Biochemist: This site on an XRE family transcriptional regulator from Bacteroidota mixes aromatic rings with acidic, basic and neutral polar groups. How does a small protein cover the rings without stranding the polar groups away from water? Here are the two chains.

Target: MGREQKYLAKGENDHPDLGNFVHWYILEFQLKKKDIADTLQILPTTLNQYFKKRSMQFGILWRLSQAMKFNLVMAIGEHLNIPFETKVEKELRAELVEKEELIKTMEIELGVYKRIVEK

Starting minibinder: NHKSKKAREVLAEIEKDKKLAKEFLFFPFKAGEKKGLSEKDFEAVYDEVDKNRDRLLKLAAKQ

This is the structural model for those sequences.
Amino acid sequence: MGREQKYLAKGENDHPDLGNFVHWYILEFQLKKKDIADTLQILPTTLNQYFKKRSMQFGILWRLSQAMKFNLVMAIGEHLNIPFETKVEKELRAELVEKEELIKTMEIELGVYKRIVEK
Amino acid sequence: NHKSKKAREVLAEIEKDKKLAKEFLFFPFKAGEKKGLSEKDFEAVYDEVDKNRDRLLKLAAKQ
Repeated sequence: MGREQKYLAKGENDHPDLGNFVHWYILEFQLKKKDIADTLQILPTTLNQYFKKRSMQFGILWRLSQAMKFNLVMAIGEHLNIPFETKVEKELRAELVEKEELIKTMEIELGVYKRIVEK
Repeated sequence: NHKSKKAREVLAEIEKDKKLAKEFLFFPFKAGEKKGLSEKDFEAVYDEVDKNRDRLLKLAAKQ
């Protein structure tokens, strides 16, 4: 694979090199390649071939995520730079609003106590 | 090697900077543009990173 895409006005919004991406996370998490290969029911040499390619079939990426117990799909998705809010993020935002309202109420109550004590 | 001074300097930076190494491994074209590499210099850097990908991945994965 020679030079690519930048010099053909491509690649600005391309996905990360998936072989390097997956391999990096395996190393970062100190995972054992043998255990991953065994879980996928493939040879270690087949797993190493995945690391050498810029892309891979989504089904392979899906099964790698399961074997690694790490959501590669979401990790790649963070590089899309397209806004997306998960269900959990929506729930946390709602909870934040509730806690902010509780804090405001508590601040009002403390203000009342402070005024009584100071007098 | 017959690499330009600029290409040699960027390769040296990659060896010392885990973040830059990761950028070149994940997004080589974007990283090359960020470093202002000419087409010729980028090709030289890209080929050298690819030759050393396993070593550089290990380097980039260590904290």

Structural biologist: The 63-residue binder starts with Leu25 and Phe26, in its second helix, against the target's Asn20, while its fourth helix runs past the target's His23 and Trp24. Every structure and outcome here is a computed prediction, with no binding measurements behind it. Each round compares a replacement with the parent sequence, the best design up to that point.

Biochemist: The first round is Phe27→His, in a binder loop. What happens?

Structural biologist: It ranks about the same as the parent sequence. Phenylalanine rests against the target's His15, Pro16 and His79. Histidine gives up His15, keeps the other two and hydrogen-bonds to His79, apparently an even trade. Phe27 stays.

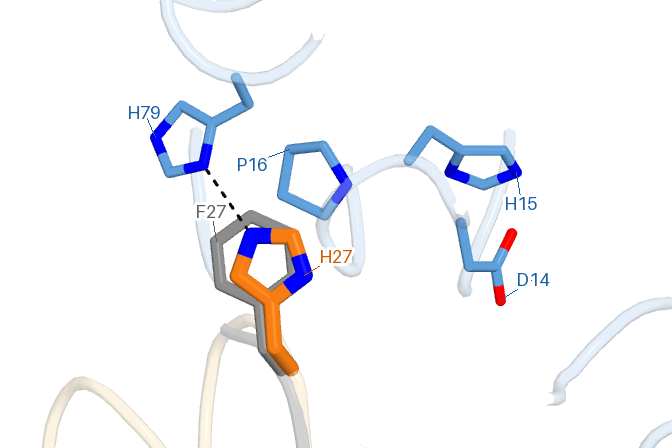
Phe27→His near the target's His15, Pro16 and His79, with the old side chain gray, the new one orange and target residues blue. Here and below, any dashes link polar atoms that lie close in one sampled model; the description keeps to bonds found in a majority of the models.

Biochemist: What about Lys22→Ile, in the second helix?

Structural biologist: Predicted affinity holds steady, so Lys22 remains. Both side chains lie against the target's Trp24, suggesting that lysine's hydrocarbon stretch serves as well as isoleucine. The backbone hydrogen bond from the binder's Ala60 to Trp24 disappears without a net cost.

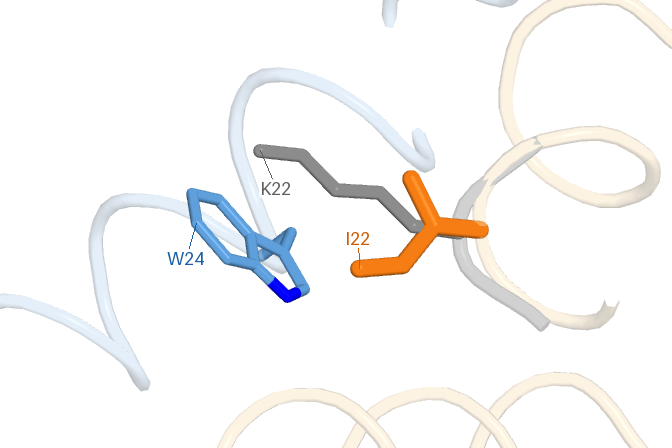
Lys22→Ile beside the target's Trp24.

Biochemist: And Glu33→Lys, in the third helix?

Structural biologist: That scores above the parent sequence and is carried forward. Glutamate has no lasting contact with the target, whereas lysine lies against its Tyr7. Farther off, the binder's Arg53 gains a hydrogen bond to the target's His23 and contact with Phe51. A long, positive side chain may suit this lysine-bearing stretch by reaching its tyrosine ring and backbone oxygens, though the distant changes could also contribute.

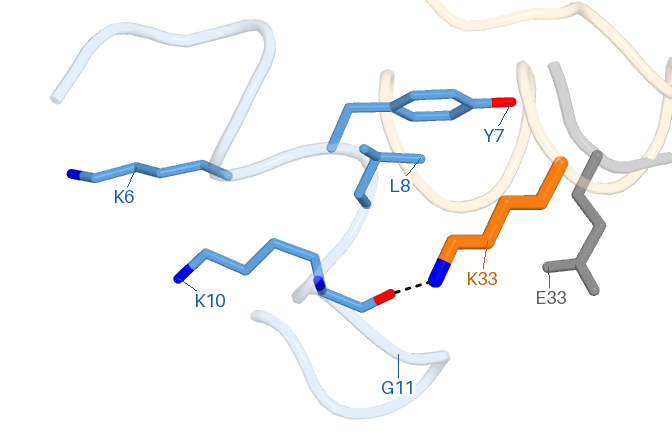
Glu33→Lys with the target's Lys6, Tyr7, Leu8, Lys10 and Gly11.

Biochemist: How does Tyr46→Asp fare in the fourth helix?

Structural biologist: It is predicted to bind more weakly, and Tyr46 stays. Tyrosine only grazes the target's Arg3 and Arg54, while aspartate forms a salt bridge with Arg54. The contacts don't explain the loss. Perhaps the ring supports the binder's own fold, or the charge pair fails to repay the cost of shedding water.

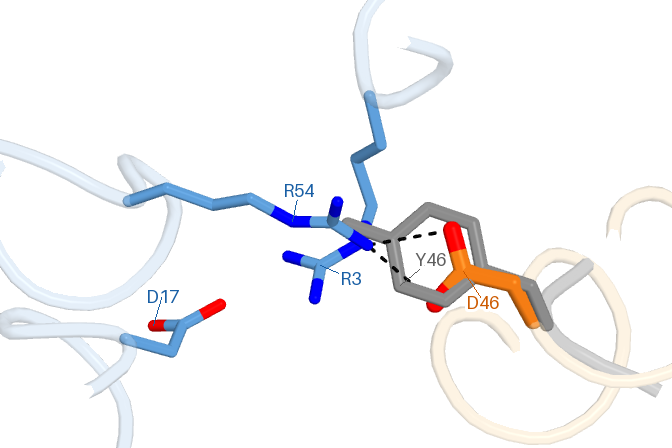
Tyr46→Asp with the target's Arg3, Asp17 and Arg54.

Biochemist: Back in the second helix, what does Leu25→Asp do?

Structural biologist: Predicted affinity falls sharply, so leucine is retained. Leu25 sits against the target's Asn20 and hydrogen-bonds to it through the backbone. With aspartate, the complex has no reliable predicted arrangement, so I can't describe new contacts. A charge is plausibly costly in a spot that a hydrophobic side chain had filled.

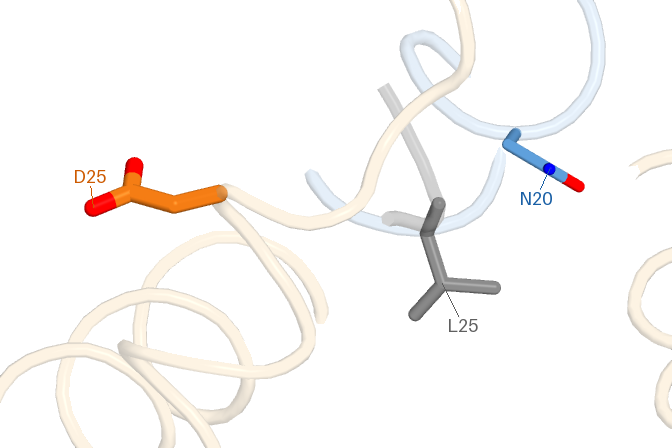
Leu25→Asp near the target's Asn20, with the variant laid onto the earlier design's pose.

Biochemist: Next is Phe29→Glu, in the third helix.

Structural biologist: This ranks better and becomes the parent sequence, with Lys33 still in place. Phenylalanine touches the target's Tyr7, Lys10 and Arg54. Glutamate keeps contact with Tyr7 and Lys10 and makes salt bridges to Lys10 and Arg54. I infer that a bulky ring is a poor match for this basic patch, and that a carboxylate is one way to fit it better.

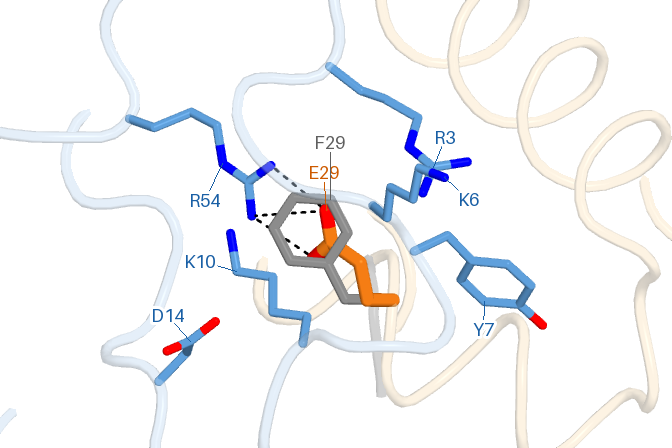
Phe29→Glu among the target's Tyr7, Lys10 and Arg54.

Biochemist: What comes of Gln63→Asn, at the binder's C-terminus?

Structural biologist: The two score alike, and Gln63 stays. Glutamine just brushes the target's Gln30. Asparagine settles against it and hydrogen-bonds both to it and to the target's Glu28 backbone. At a chain end that is probably mobile and wet, such bonds may merely replace those with water.

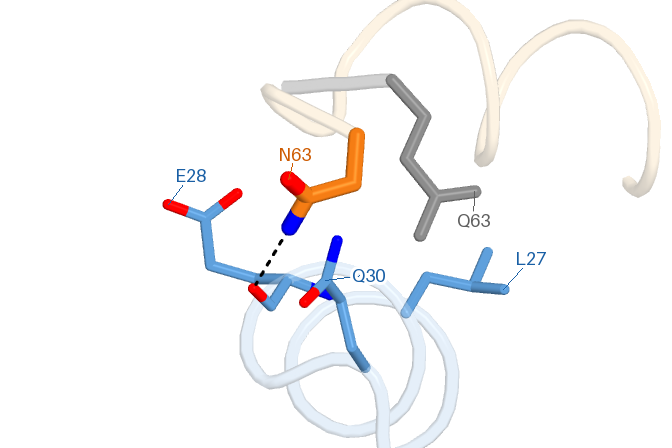
Gln63→Asn near the target's Leu27, Glu28 and Gln30.

Biochemist: And Arg53→Ile, in the fourth helix?

Structural biologist: It scores below the parent sequence and is dropped. Arginine hydrogen-bonds to the target's Asn20, His23 and Phe51 backbone, and also leans on Phe51. Isoleucine manages only a glancing contact with Asn20. It seems to lack both the reach and the hydrogen-bond donors this position uses.

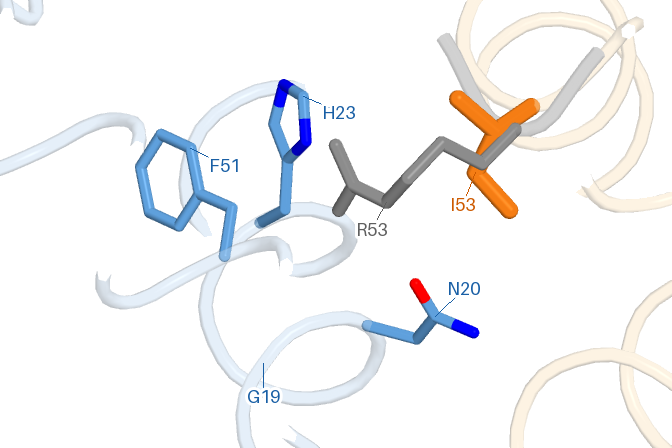
Arg53→Ile with the target's Asn20, His23 and Phe51.

Biochemist: In the same helix, how does Asp47→Trp compare?

Structural biologist: Predicted affinity is essentially unchanged, so Asp47 remains. Neither residue makes a consistent contact with the target, and a large ring presumably has little to offer without a surface to cover.

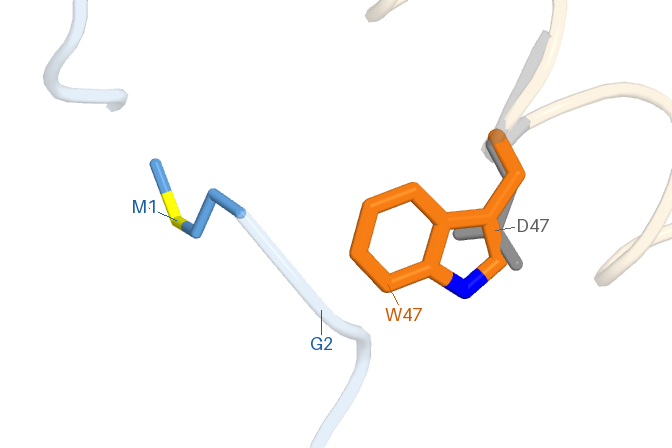
Asp47→Trp with the target's Met1 and Gly2.

Biochemist: What does Glu29→Pro give?

Structural biologist: It ranks level with the parent sequence, which keeps Glu29. Proline loses the salt bridges to the target's Lys10 and Arg54 and instead touches Tyr7, Leu8 and Gly11. Its neighbors adjust: the binder's Pro28 meets Tyr7, Gly32 and Lys33 lose their backbone hydrogen bonds to Tyr7, and Lys33 leaves that ring for a salt bridge with the target's Glu12. Glutamate's charge pairs are therefore dispensable, apparently because this segment has another way to fit.

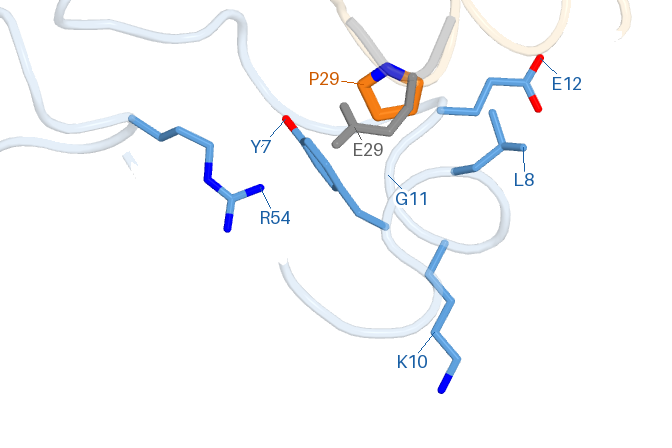
Glu29→Pro with the target's Tyr7, Leu8, Lys10, Gly11, Glu12 and Arg54.

Biochemist: How about Arg53→Gln?

Structural biologist: The variant ranks worse, so arginine stays. Glutamine touches the target's Asn20 and preserves the hydrogen bonds to it and to the Phe51 backbone, but loses the His23 bond and the snug contact with Phe51. Taken with isoleucine, this suggests that polarity alone is insufficient, and that arginine's length, charge or broad guanidinium group matters.

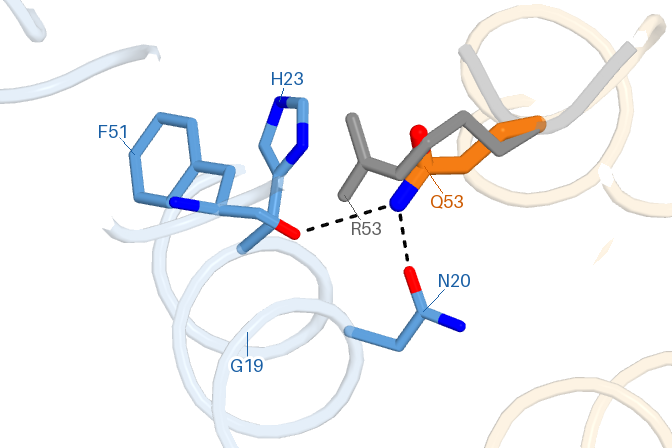
Arg53→Gln with the target's Asn20, His23 and Phe51.

Biochemist: Late in the fourth helix comes Ala60→Glu.

Structural biologist: Predicted affinity falls, and Ala60 is kept. Alanine's backbone hydrogen-bonds to the target's Trp24, whereas glutamate simply lies against that residue. The binder's Arg53 also loses its bonds to the target's Asn20 and His23 and its close fit with Phe51, while picking up Lys52. The Trp24 bond was lost harmlessly with Lys22→Ile, so I suspect the larger, charged side chain shifts the helix.

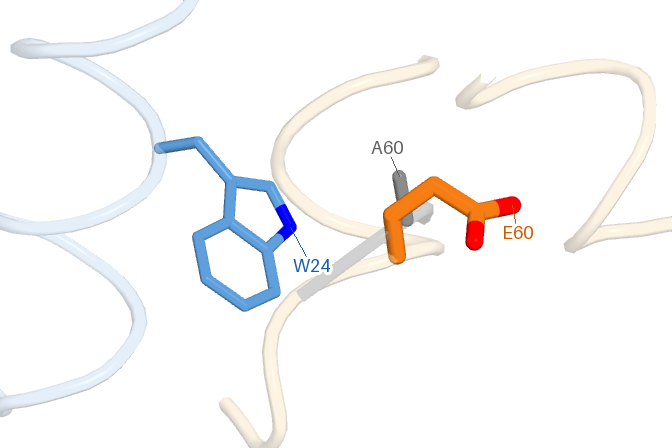
Ala60→Glu beside the target's Trp24.

Biochemist: And Ala61→Glu, in the loop just beyond?

Structural biologist: It is predicted to bind more weakly than the parent sequence and is set aside. Alanine nestles against the target's Trp24 and Leu27, while glutamate only skims those two and Glu28. A methyl group probably suits this hydrophobic surface better than a carboxylate, especially with a target acid nearby.

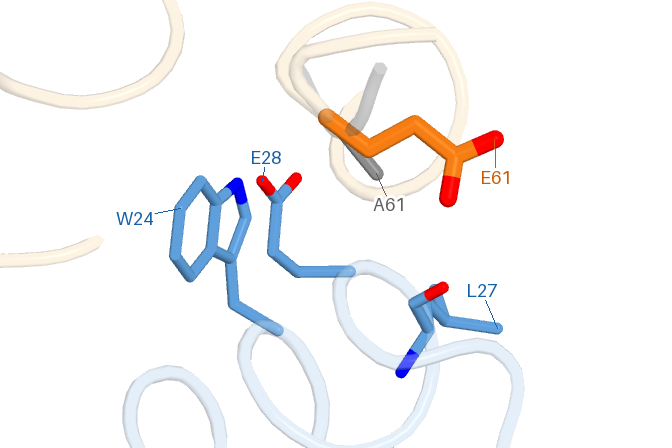
Ala61→Glu with the target's Trp24, Leu27 and Glu28.

Biochemist: What happens with Leu57→Asn, in the fourth helix?

Structural biologist: There is no real change in rank, so Leu57 stays. Leucine fits against the target's Asn20, His23 and Trp24. Asparagine, of similar size, still touches His23 and Trp24 and hydrogen-bonds to Asn20 and the Trp24 backbone. Meanwhile the binder's Arg53 trades its His23 bond and Phe51 contact for a salt bridge with the target's Asp17 and contacts with Asn20 and Lys52. This partly polar site seems to accept either chemistry.

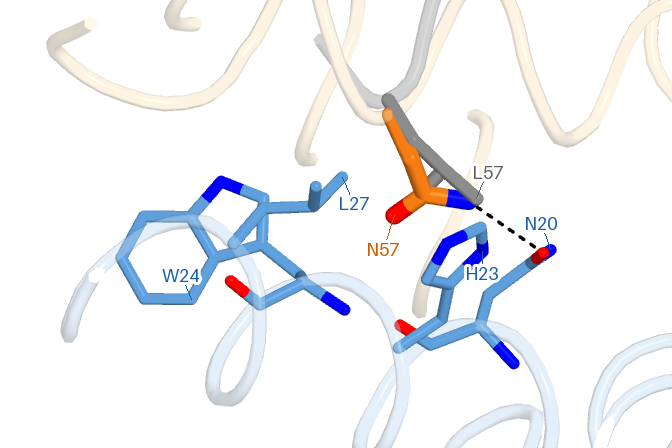
Leu57→Asn with the target's Asn20, His23, Trp24 and Leu27.

Biochemist: Next door, what about Lys58→Leu?

Structural biologist: It scores on a par with the parent sequence, and Lys58 remains. Either residue touches the target's Leu27, presumably through its hydrocarbon portion. Elsewhere, the binder's Asp47 gains a salt bridge to the target's Arg3, Lys33 loses contact with the target's Leu8, and Arg53 exchanges its Asn20 and His23 bonds for contact with Lys52. Those bonds alone thus don't decide the ranking.

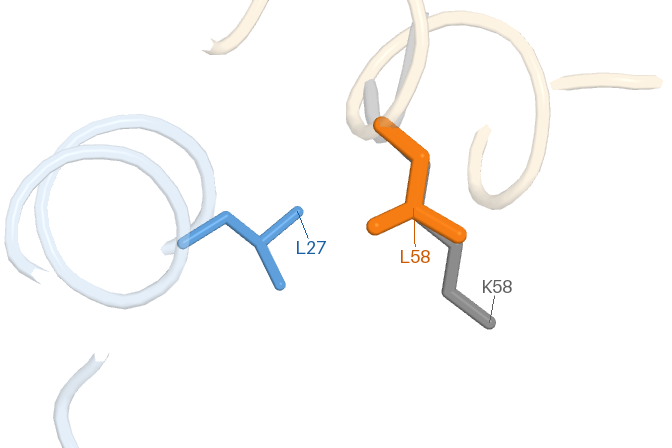
Lys58→Leu beside the target's Leu27.

Biochemist: How does Leu57→Ser turn out?

Structural biologist: This one scores below the parent sequence and is discarded. Where leucine fills the space by the target's Asn20, His23 and Trp24, serine makes only faint contact with His23, Trp24 and Leu27. The binder's Arg53 shifts too, but it also did so with asparagine, so the likelier problem is that serine is too small.

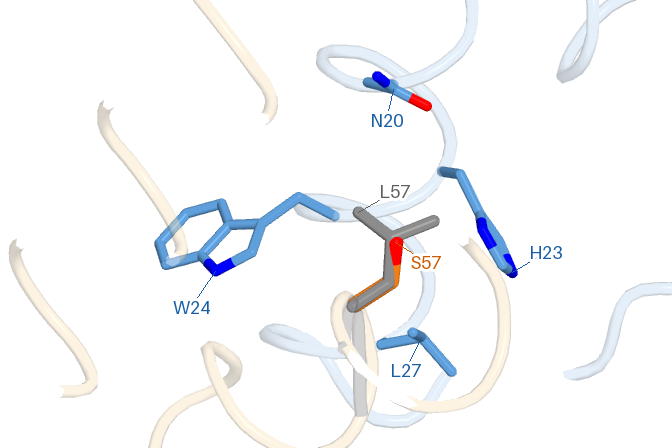
Leu57→Ser with the target's Asn20, His23, Trp24 and Leu27.

Biochemist: And Leu57→Trp?

Structural biologist: It ranks far worse, leaving Leu57 in place. Tryptophan touches the target's Asn20, His23 and Leu27 but loses Trp24. The binder's Ala60 no longer bonds to Trp24, and Arg53 loses its His23 bond and Phe51 contact. Its Lys18 and Leu25 now meet Trp24, and Lys18 pairs with the target's Glu28. The bulky ring appears to force a poorer arrangement, so all the replacements at 57 point toward a medium-sized residue.

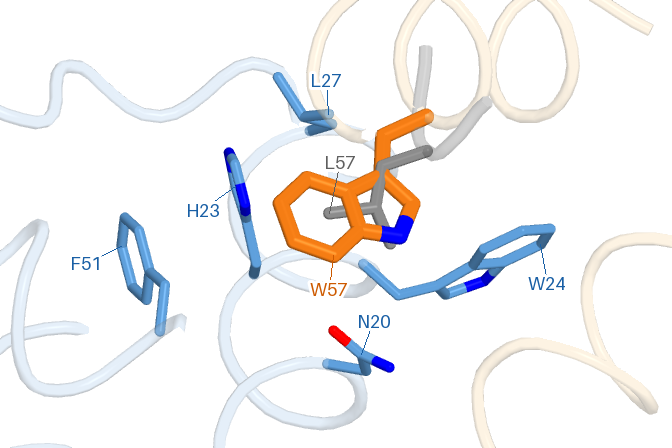
Leu57→Trp with the target's Asn20, His23, Trp24, Leu27 and Phe51.

Biochemist: What does Lys33→Arg do?

Structural biologist: Predicted affinity barely moves, and Lys33 is retained. In the parent sequence, lysine touches the target's Tyr7 and Leu8, bonds to Tyr7 through its own backbone, and hydrogen-bonds to the Leu8 and Lys10 backbones. Arginine touches Tyr7 and bonds to the Tyr7 and Lys10 backbones, while the binder's Lys30 and Glu39 gain contacts with the target's Glu12 and Glu4, respectively. Either long, positive side chain seems to serve.

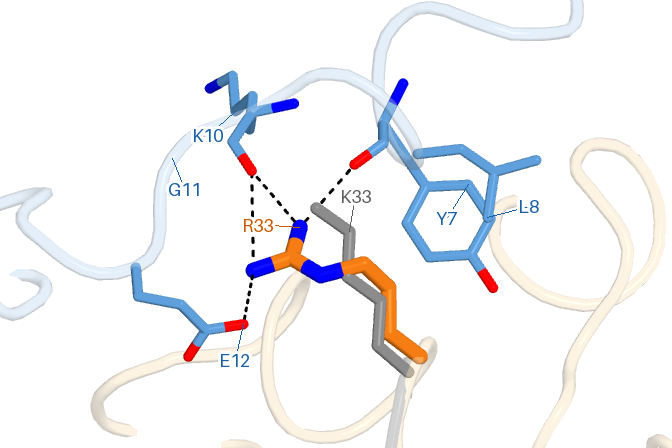
Lys33→Arg with the target's Tyr7, Leu8, Lys10, Gly11 and Glu12.

Biochemist: Which design comes out best overall?

Structural biologist: The one carrying Phe29→Glu/Glu33→Lys. It ranks far better than the starting design, and its interface is predicted with confidence.

Final minibinder: NHKSKKAREVLAEIEKDKKLAKEFLFFPEKAGKKKGLSEKDFEAVYDEVDKNRDRLLKLAAKQ

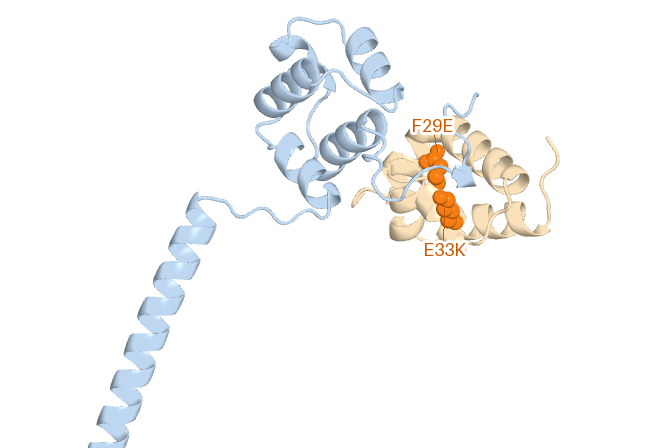
The final complex, with the target pale blue, the binder pale orange and the side chains that differ from the start as orange spheres.

Biochemist: So what does this target want from a binder?

Structural biologist: Around the target's Asn20, His23 and Trp24, the predictions favor leucine at binder position 25, arginine at 53, a medium-sized leucine or asparagine at 57, and small alanines at 60 and 61. The binder's Phe26 also sits against the target's Asn20, Phe21 and Trp24, though it was never varied. Near the target's Tyr7 and Lys10, they favor lysine or arginine at binder position 33 and glutamate or proline at 29. Binder positions 22, 27, 47, 58 and 63 each tolerate the alternative tried.

They argue against acidic replacements at 25, 46, 60 and 61, shorter neutral residues at 53, and very small or very large ones at 57. An added salt bridge or hydrogen bond does not ensure a gain in predicted affinity, so a side chain's size and surroundings need to be weighed along with the bonds it can make.